Scientist: The target is the plant protein MIZU-KUSSEI 1: MITDHATIITLFGTRRGRITLAIQENPHSIPFFMIELPILSSTFYKEMSCDILRVALESETKTHKKKVMEEFVWAIYCNGRKVGYSIRRTQMSDDEVHVMQMLHGVSMGAGVLPPSPSDHHYHQQSRRDHRNDGGGDEKVEKDDGDQFTYLRARFERVVGSKDSEALYMINPDYSEGPELSIFFVRGSFK

The starting design is a 63-residue minibinder: MTRQQIHKLVFKMQKSTEEEGRKAFREEYPDASEEDLEAFLKILSLFNETGSFLEADERVRAQ

The predicted pose of the binder on its target:
């Protein structure tokens, strides 16, 4: 039985940016874990088109004083390959707040979101006064790289030990989508 | 039985004995084949022997 208390994970970013991972207890709550992965959006979606995608976050701390997901510095692995490091967010950026507000109450889905209205983006290379006349060309600008792509799904949270947790994506009914799993492990210094 | 089902149970049963693994497997999947049980136990043994979750998972995925 799938219940409404399943963990919600949102993976989002701009077309030319990196993917941010956000974890919520339900679609109405503030994320309790957020991290920008050192993975381009294009690379992430390419990997998602494969059969299995496993993302692992290995904590870099040497102490076991906190729950594993409370650690800050993470080595990031994608299908066994180390792709970089990142630091868990303590505050959401304006863009991250925008995405979370747009998806408030959404339990699952994938798509495109408009850019943040507070984000002021302009080109400094050339100034053309005729482009500032306020014409109705807003449609063309909507396909800029400022749009967000997102994937939101329900995940089953499984505790392995005090030093490891896993999230396994729950596919609805007859979905033939790829298997996505996300692991949080406390560092083993191989 | 799916690959994910086996992997999830291995993850839950980390550091368990083979005997504990057999018991848990039959409780969770009473109708699964002996081949599925043997696959599960092989992977569980690999995880217990390797000592590194990431290394053990990569070995399983690479198969």
């Amino acid at each position: 039985m799938i219940t409404d208390h399943a963990t919600i994970i949102t993976l989002f970013g701009t077309r030319r940016g990196r993917i941010t991972l956000a974890i919520q207890e339900n679609p109405h709550s503030i994320p309790f874990f957020m991290i920008e992965l050192p993975i381009l959006s294009s690379t992430f979606y390419k990997e998602m088109s494969c059969d299995i995608l496993r993302v692992a976050l290995e904590s870099e701390t040497k102490t076991h004083k906190k729950k594993v997901m409370e650690e800050f510095v993470w080595a990031i692995y994608c299908n066994g390959r180390k792709v970089g490091y990142s630091i868990r967010r303590t505050q959401m950026s304006d863009d991250e707040v925008h995405v979370m507000q747009m998806l408030h109450g959404v339990s699952m889905g994938a798509g495109v979101l408009p850019p943040s209205p507070s984000d002021h983006h302009y080109h400094q290379q050339s100034r053309r006064d005729h482009r500032n006349d306020g014409g109705g060309d807003e449609k063309v600008e909507k396909d800029d790289g400022d749009q967000f792509t997102y994937l939101r799904a329900r995940f089953e949270r499984v505790v392995g030990s005090k030093d490891s947790e896993a999230l396994y994506m729950i596919n609805p009914d007859y979905s033939e989508g790829p298997e996505l799993s996300i692991f949080f492990v406390r560092g083993s210094f191989k | 039985m799916t690959r994910q089902q086996i992997h999830k149970l291995v993850f839950k049963m980390q550091k368990s004995t083979e005997e504990e693994g057999r018991k848990a497997f039959r409780e969770e999947y009473p109708d699964a084949s002996e081949e599925d049980l043997e696959a599960f136990l092989k992977i569980l043994s690999l995880f217990n022997e390797t000592g590194s979750f990431l290394e053990a998972d990569e070995r399983v995925r690479a198969q």

Where does it sit?

Colleague: On a site made mostly of strands. Binder helix 1 lies over target V158, A166 and Y168, while helix 4 covers target R54, Y77, F183 and V185. All the structures and binding outcomes here are computed, not measured.

Scientist: Suppose T50S+D57E were present. Would binding be poorer?

Colleague: No, it is predicted to be far better, so both edits enter the running best. In helix 4, E57 keeps the salt bridge D57 makes to target R54, using a longer side chain. Loop residue 50 goes from no lasting contact to grazing target F189, and binder F11 gains target F183. The binder may seat better, but neither edit can take sole credit.

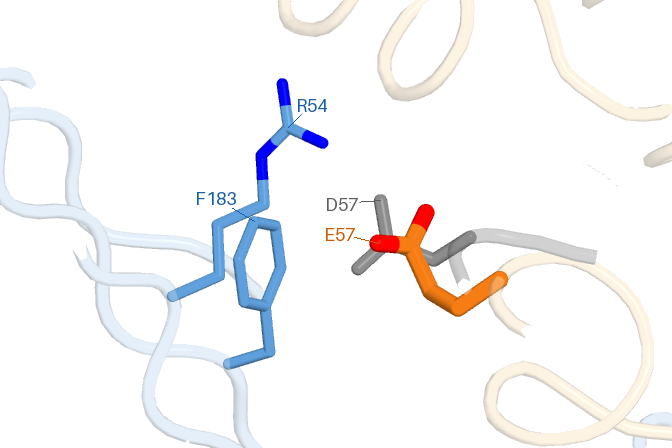
D57E beside target R54 and F183, with the old side chain gray, the new one orange and target residues blue. Dashes in these pictures mark polar contacts in a single prediction; the text follows the consensus of the predictions, so the two can differ.

Scientist: Assuming K12E+F47N+E57D were built, would it beat the running best?

Colleague: Probably not; it is expected to fall far short, with no reliable placement on the target. The edits reverse the charge of K12, which rests on target V158, remove a ring near target F189 and shorten the acid that reaches target R54. Any could matter.

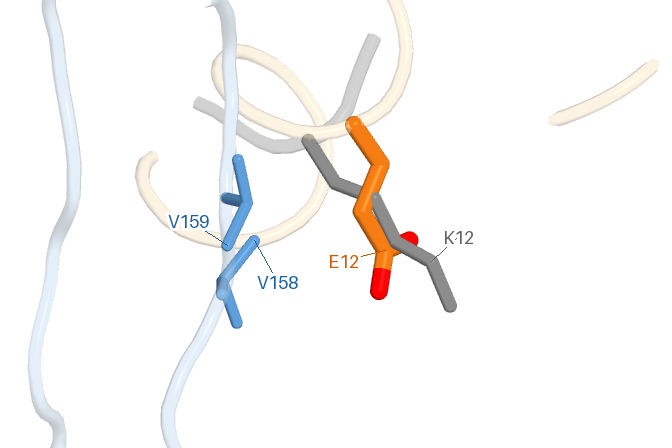
K12E with target V158 and V159.

Scientist: Is S50T+S52T worse at binding than the running best?

Colleague: Yes, far worse in the prediction. Both loop serines brush target F189, whereas neither threonine holds a contact, and binder H7 loses its hydrogen bond to target Y168. Branched side chains may suit this loop poorly, though such light contacts hardly explain so large a drop.

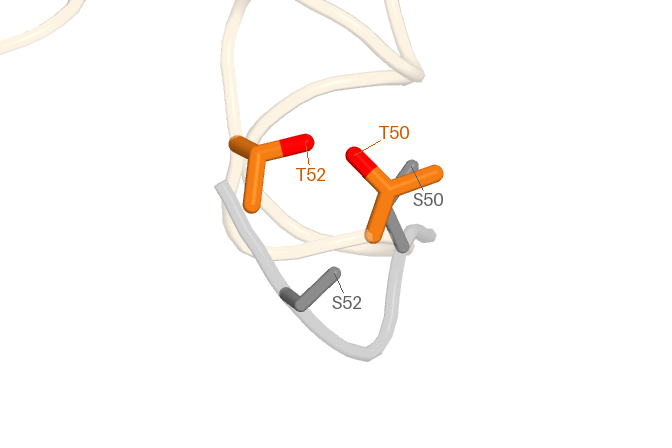
S50T and S52T, with no target residue close enough to draw.

Scientist: Is H7W+K8Q+F11I predicted to be the better binder?

Colleague: No, predicted far worse, and its position is uncertain. Three helix 1 contacts change together: H7's hydrogen bond to target Y168, K8's salt bridge to target E156, and F11's fit among target V158, G160, A166 and F183. Glutamine lacks the charge, and isoleucine probably fills less of that space.

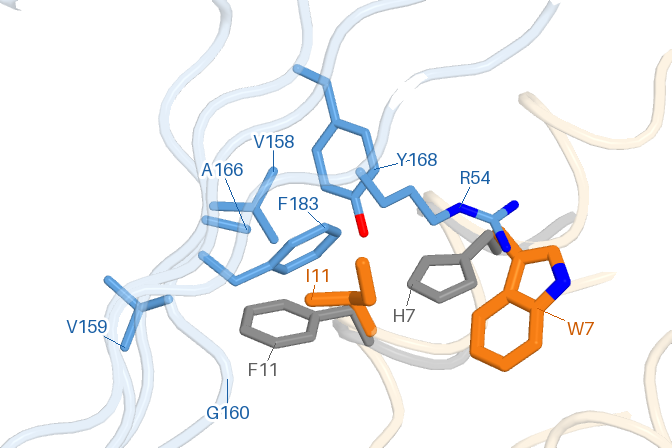
F11I and H7W with target R54, V158, Y168 and F183.

Scientist: With T2E+F53V, is binding tightened or loosened?

Colleague: Greatly loosened, by the look of the model, which finds no convincing fit. F53, in helix 4, spans target F183, V185 and F189, a greasy patch that valine may be too small to cover. The other edit brings an acid near target E179, which T2 only skims.

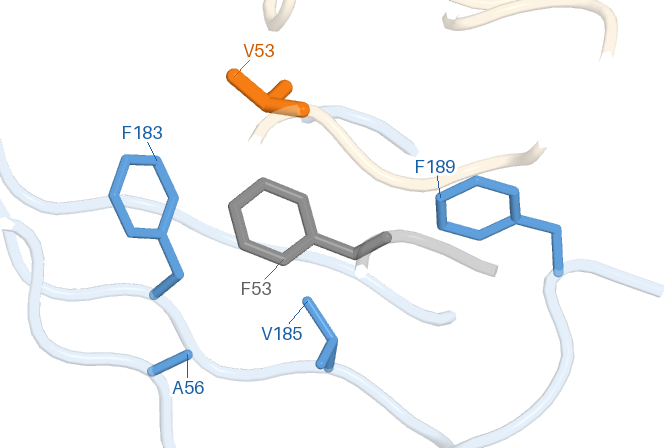
F53V with target A56, F183, V185 and F189.

Scientist: Suppose the binder carried K15I+E57T. Would it bind more poorly?

Colleague: Yes, much more poorly by prediction, without a dependable pose. Loop residue K15 hardly reaches target F189, so I suspect the short, neutral threonine, which cannot replace E57's salt bridge to target R54.

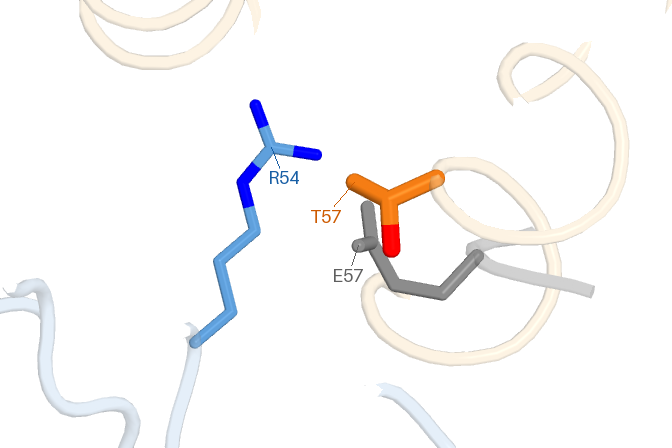
E57T with target R54.

Scientist: If F47W+F53Q were built, would it beat the running best?

Colleague: Probably not; it is computed to lag far behind. Of F53's three hydrophobic partners on the target, Q53 retains only V185. In helix 3, W47 loses the faint contact F47 has with target F189. A polar amide seems a poor cover for this patch.

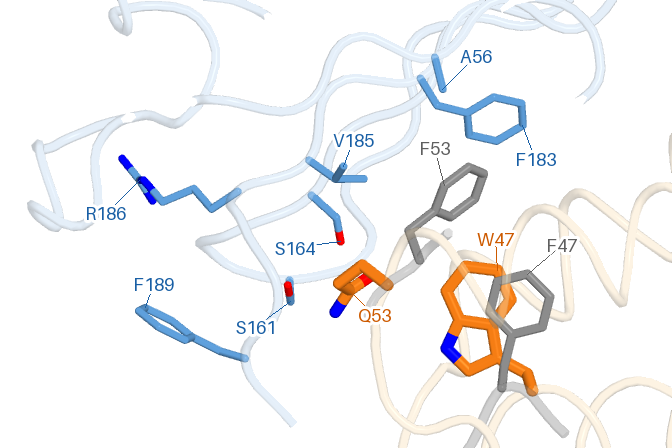
F53Q and F47W with target F183, V185 and F189.

Scientist: Is T2I+Q5L+K8L worse than the running best?

Colleague: Yes, predicted much worse, with no clear docking arrangement. Binder T2 and Q5 touch little or nothing. K8, however, lays its carbon chain along target V158 and Y168 and pairs with target E156. Leucine offers the carbon without the charge, a plausible cause.

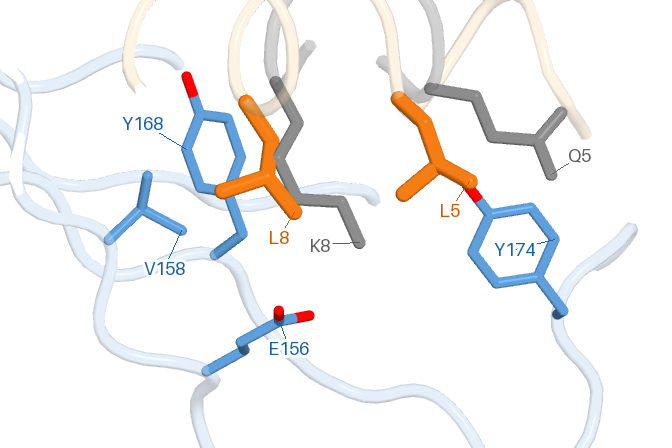
K8L and Q5L with target E156, V158 and Y168.

Scientist: Is R3K+K12D+L54R predicted to bind better?

Colleague: No, far worse, and the modelled complex is unreliable. Binder R3 leans on target I52, K12 on target V158, and L54 on target E58 and Y77. A short acid at 12 and a long, charged chain at 54 could each spoil that packing.

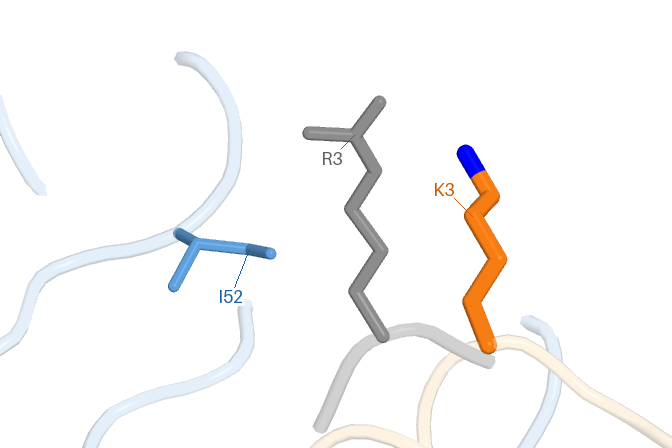
R3K with target I52.

Scientist: Does Q4R+E35A+E57Y tighten or loosen binding?

Colleague: It is predicted to loosen it sharply, leaving the binding mode unresolved. Binder Q4 lies against target Y168 and E179, while E35 has no stable contact. Tyrosine at 57 gives up the charge pairing with target R54, which may be the larger cost.

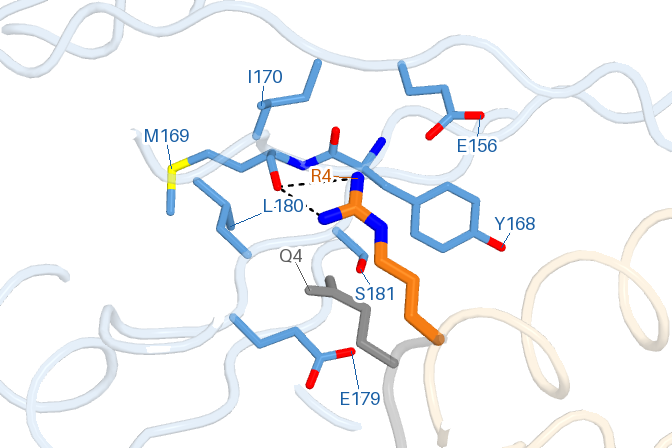
Q4R with target Y168, M169 and E179.

Scientist: Suppose we had S50V+G51L+S52I. Would that be a poorer binder?

Colleague: Yes, far poorer as modelled, with no trustworthy placement. Binder G51 makes a backbone-to-backbone hydrogen bond with target F189, flanked by the two serines. Glycine allows bends that other residues resist, so three bulky replacements may distort the loop.

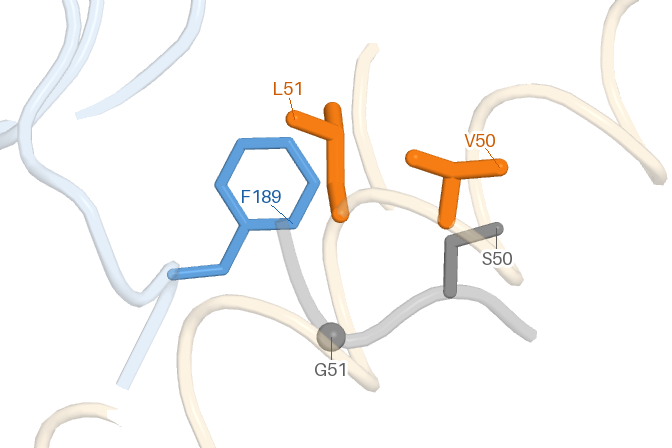
S50V and G51L with target F189.

Scientist: Assuming F11Y+S52K+F53Y were made, would it overtake the running best?

Colleague: Probably not; the prediction puts it far below and cannot position it firmly. Both phenylalanines touch target F183 in largely nonpolar surroundings, where added hydroxyls may lack room or partners. A long lysine also replaces the small serine beside target F189.

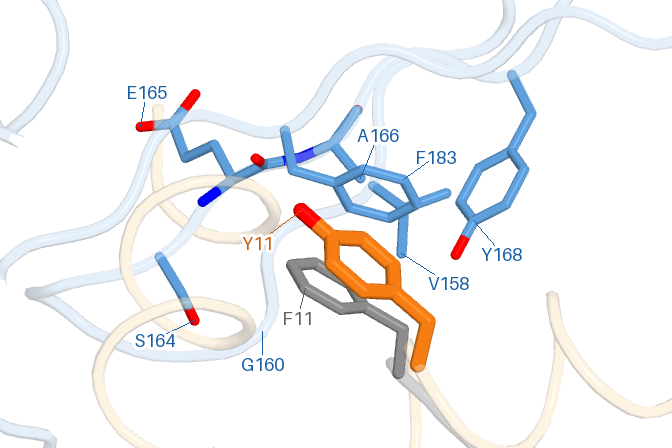
F11Y with target V158, G160, A166 and F183.

Scientist: Is H7D+Q14H+G51Y worse at binding?

Colleague: Yes, computed to be much worse, with its pose in doubt. Binder H7 contacts target R54, Y168 and F183, and Q14 meets target G160. Aspartate removes H7's ring, and tyrosine could strain the loop where G51 bonds to target F189. Their effects can't be separated.

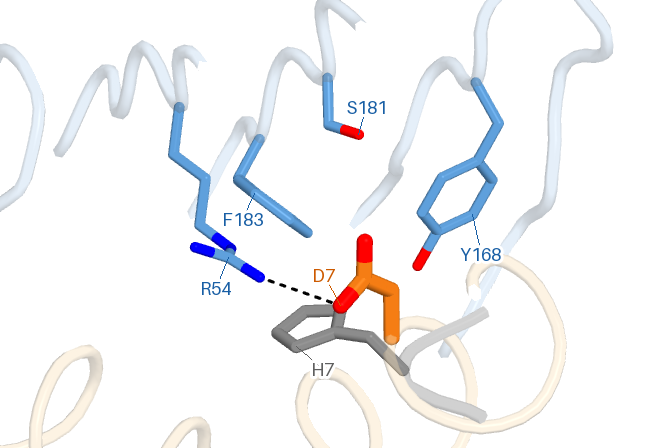
H7D with target R54, Y168 and F183.

Scientist: Is L54I+E57R predicted to be the better binder?

Colleague: No, predicted far worse. R57 rests against target R54 and F183, but puts two positive charges together where E57 makes a salt bridge, so repulsion is a likely contributor. Binder I54 keeps target Y77 but loses target E58.

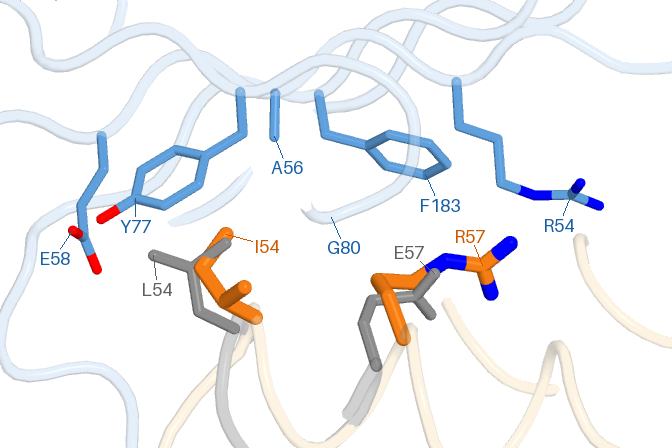
L54I and E57R with target R54, E58, Y77 and F183.

Scientist: With Q5I+F11Y+S50T, is binding tighter or looser?

Colleague: Much looser, the model suggests, and no credible pose emerges. Binder Q5 has no lasting contact to lose. F11Y again adds a hydroxyl to a closely surrounded ring, and S50T again adds a methyl near target F189. Both recur in weaker variants, but never alone.

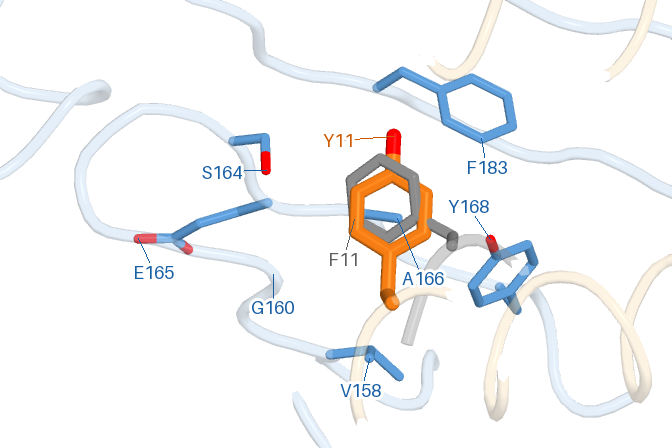
F11Y with target V158, S164, A166 and F183.

Scientist: Suppose K15G+I43K+R61Y were present. Would binding suffer?

Colleague: No, it is predicted to improve, and all three edits join the running best. R61, in helix 4, only grazes target N79 and G80, whereas Y61 lies against target I52 and R54. An aromatic face suits both an aliphatic chain and an arginine. G15 drops a faint contact with target F189, and residue 43 stays off the target, so Y61 is the likeliest contributor, though not isolated. Binder R3 also gains a salt bridge to target E179. H7 loses its contacts, so those seem dispensable.

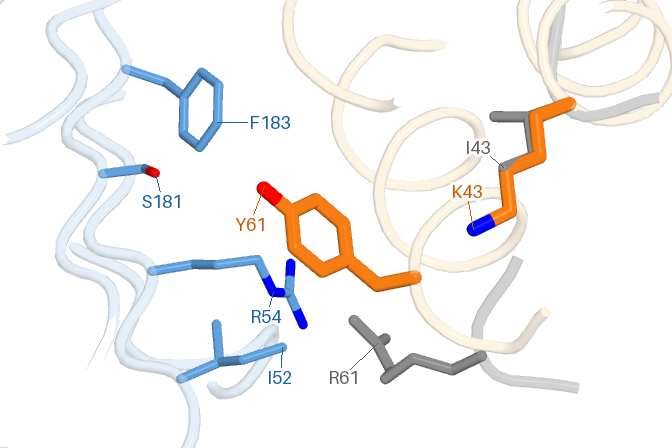
R61Y and I43K with target I52, R54, S181 and F183.

Scientist: Assuming Q4R+Q14K+Y61F were built, would it beat the running best?

Colleague: Probably not; it is expected to fall short. R4 gains hydrogen bonds to the backbone of target Y168 and M169. But K14 trades Q14's contact with target G160 and hydrogen bond to target S164 for a contact with target F189, while F61 loses target I52 and scarcely reaches target R54. Those losses apparently outweigh the new bonds.

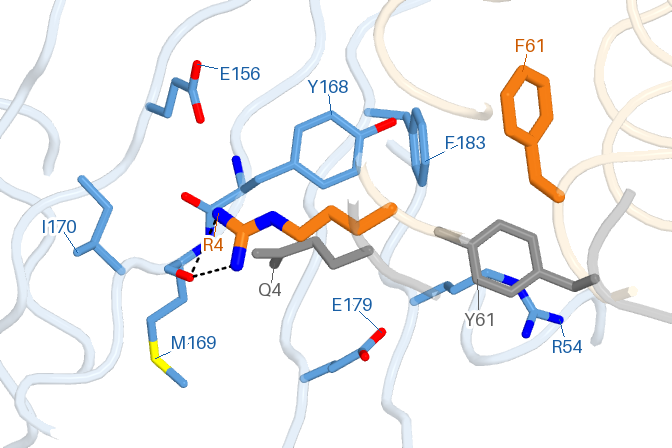
Q4R and Y61F with target R54, Y168, M169 and E179.

Scientist: Which design is best overall?

Colleague: The one carrying K15G+I43K+T50S+D57E+R61Y, predicted to bind far better than the start, with a confidently modelled interface: MTRQQIHKLVFKMQGSTEEEGRKAFREEYPDASEEDLEAFLKKLSLFNESGSFLEAEERVYAQ

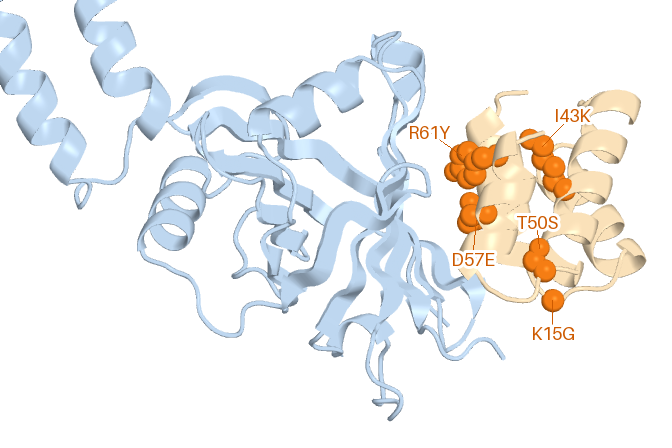
The final complex, target pale blue and binder pale orange, with side chains that differ from the start as orange spheres.

Scientist: So what does this target want from a binder?

Colleague: The predictions favor phenylalanines at binder 11 and 53, covering the target's V158 and A166 region and its F183, V185 and F189 patch, with leucine at 54 against target Y77. Around these, they favor K8 paired with target E156, R3 with target D51 and E179, K12 along target V158, Q14 bonded to target S164, and Y61 over target I52 and R54. Glutamate is preferred at 57, where it bridges to target R54 in earlier models, though its main final contact is target F183. The binder's 50–52 loop does best as serine, glycine, serine.

They disfavor bulk in that loop, smaller or more polar replacements for the two phenylalanines, a neutral residue at 8 and a positive charge at 57. Since every variant combines edits, each preference remains an inference.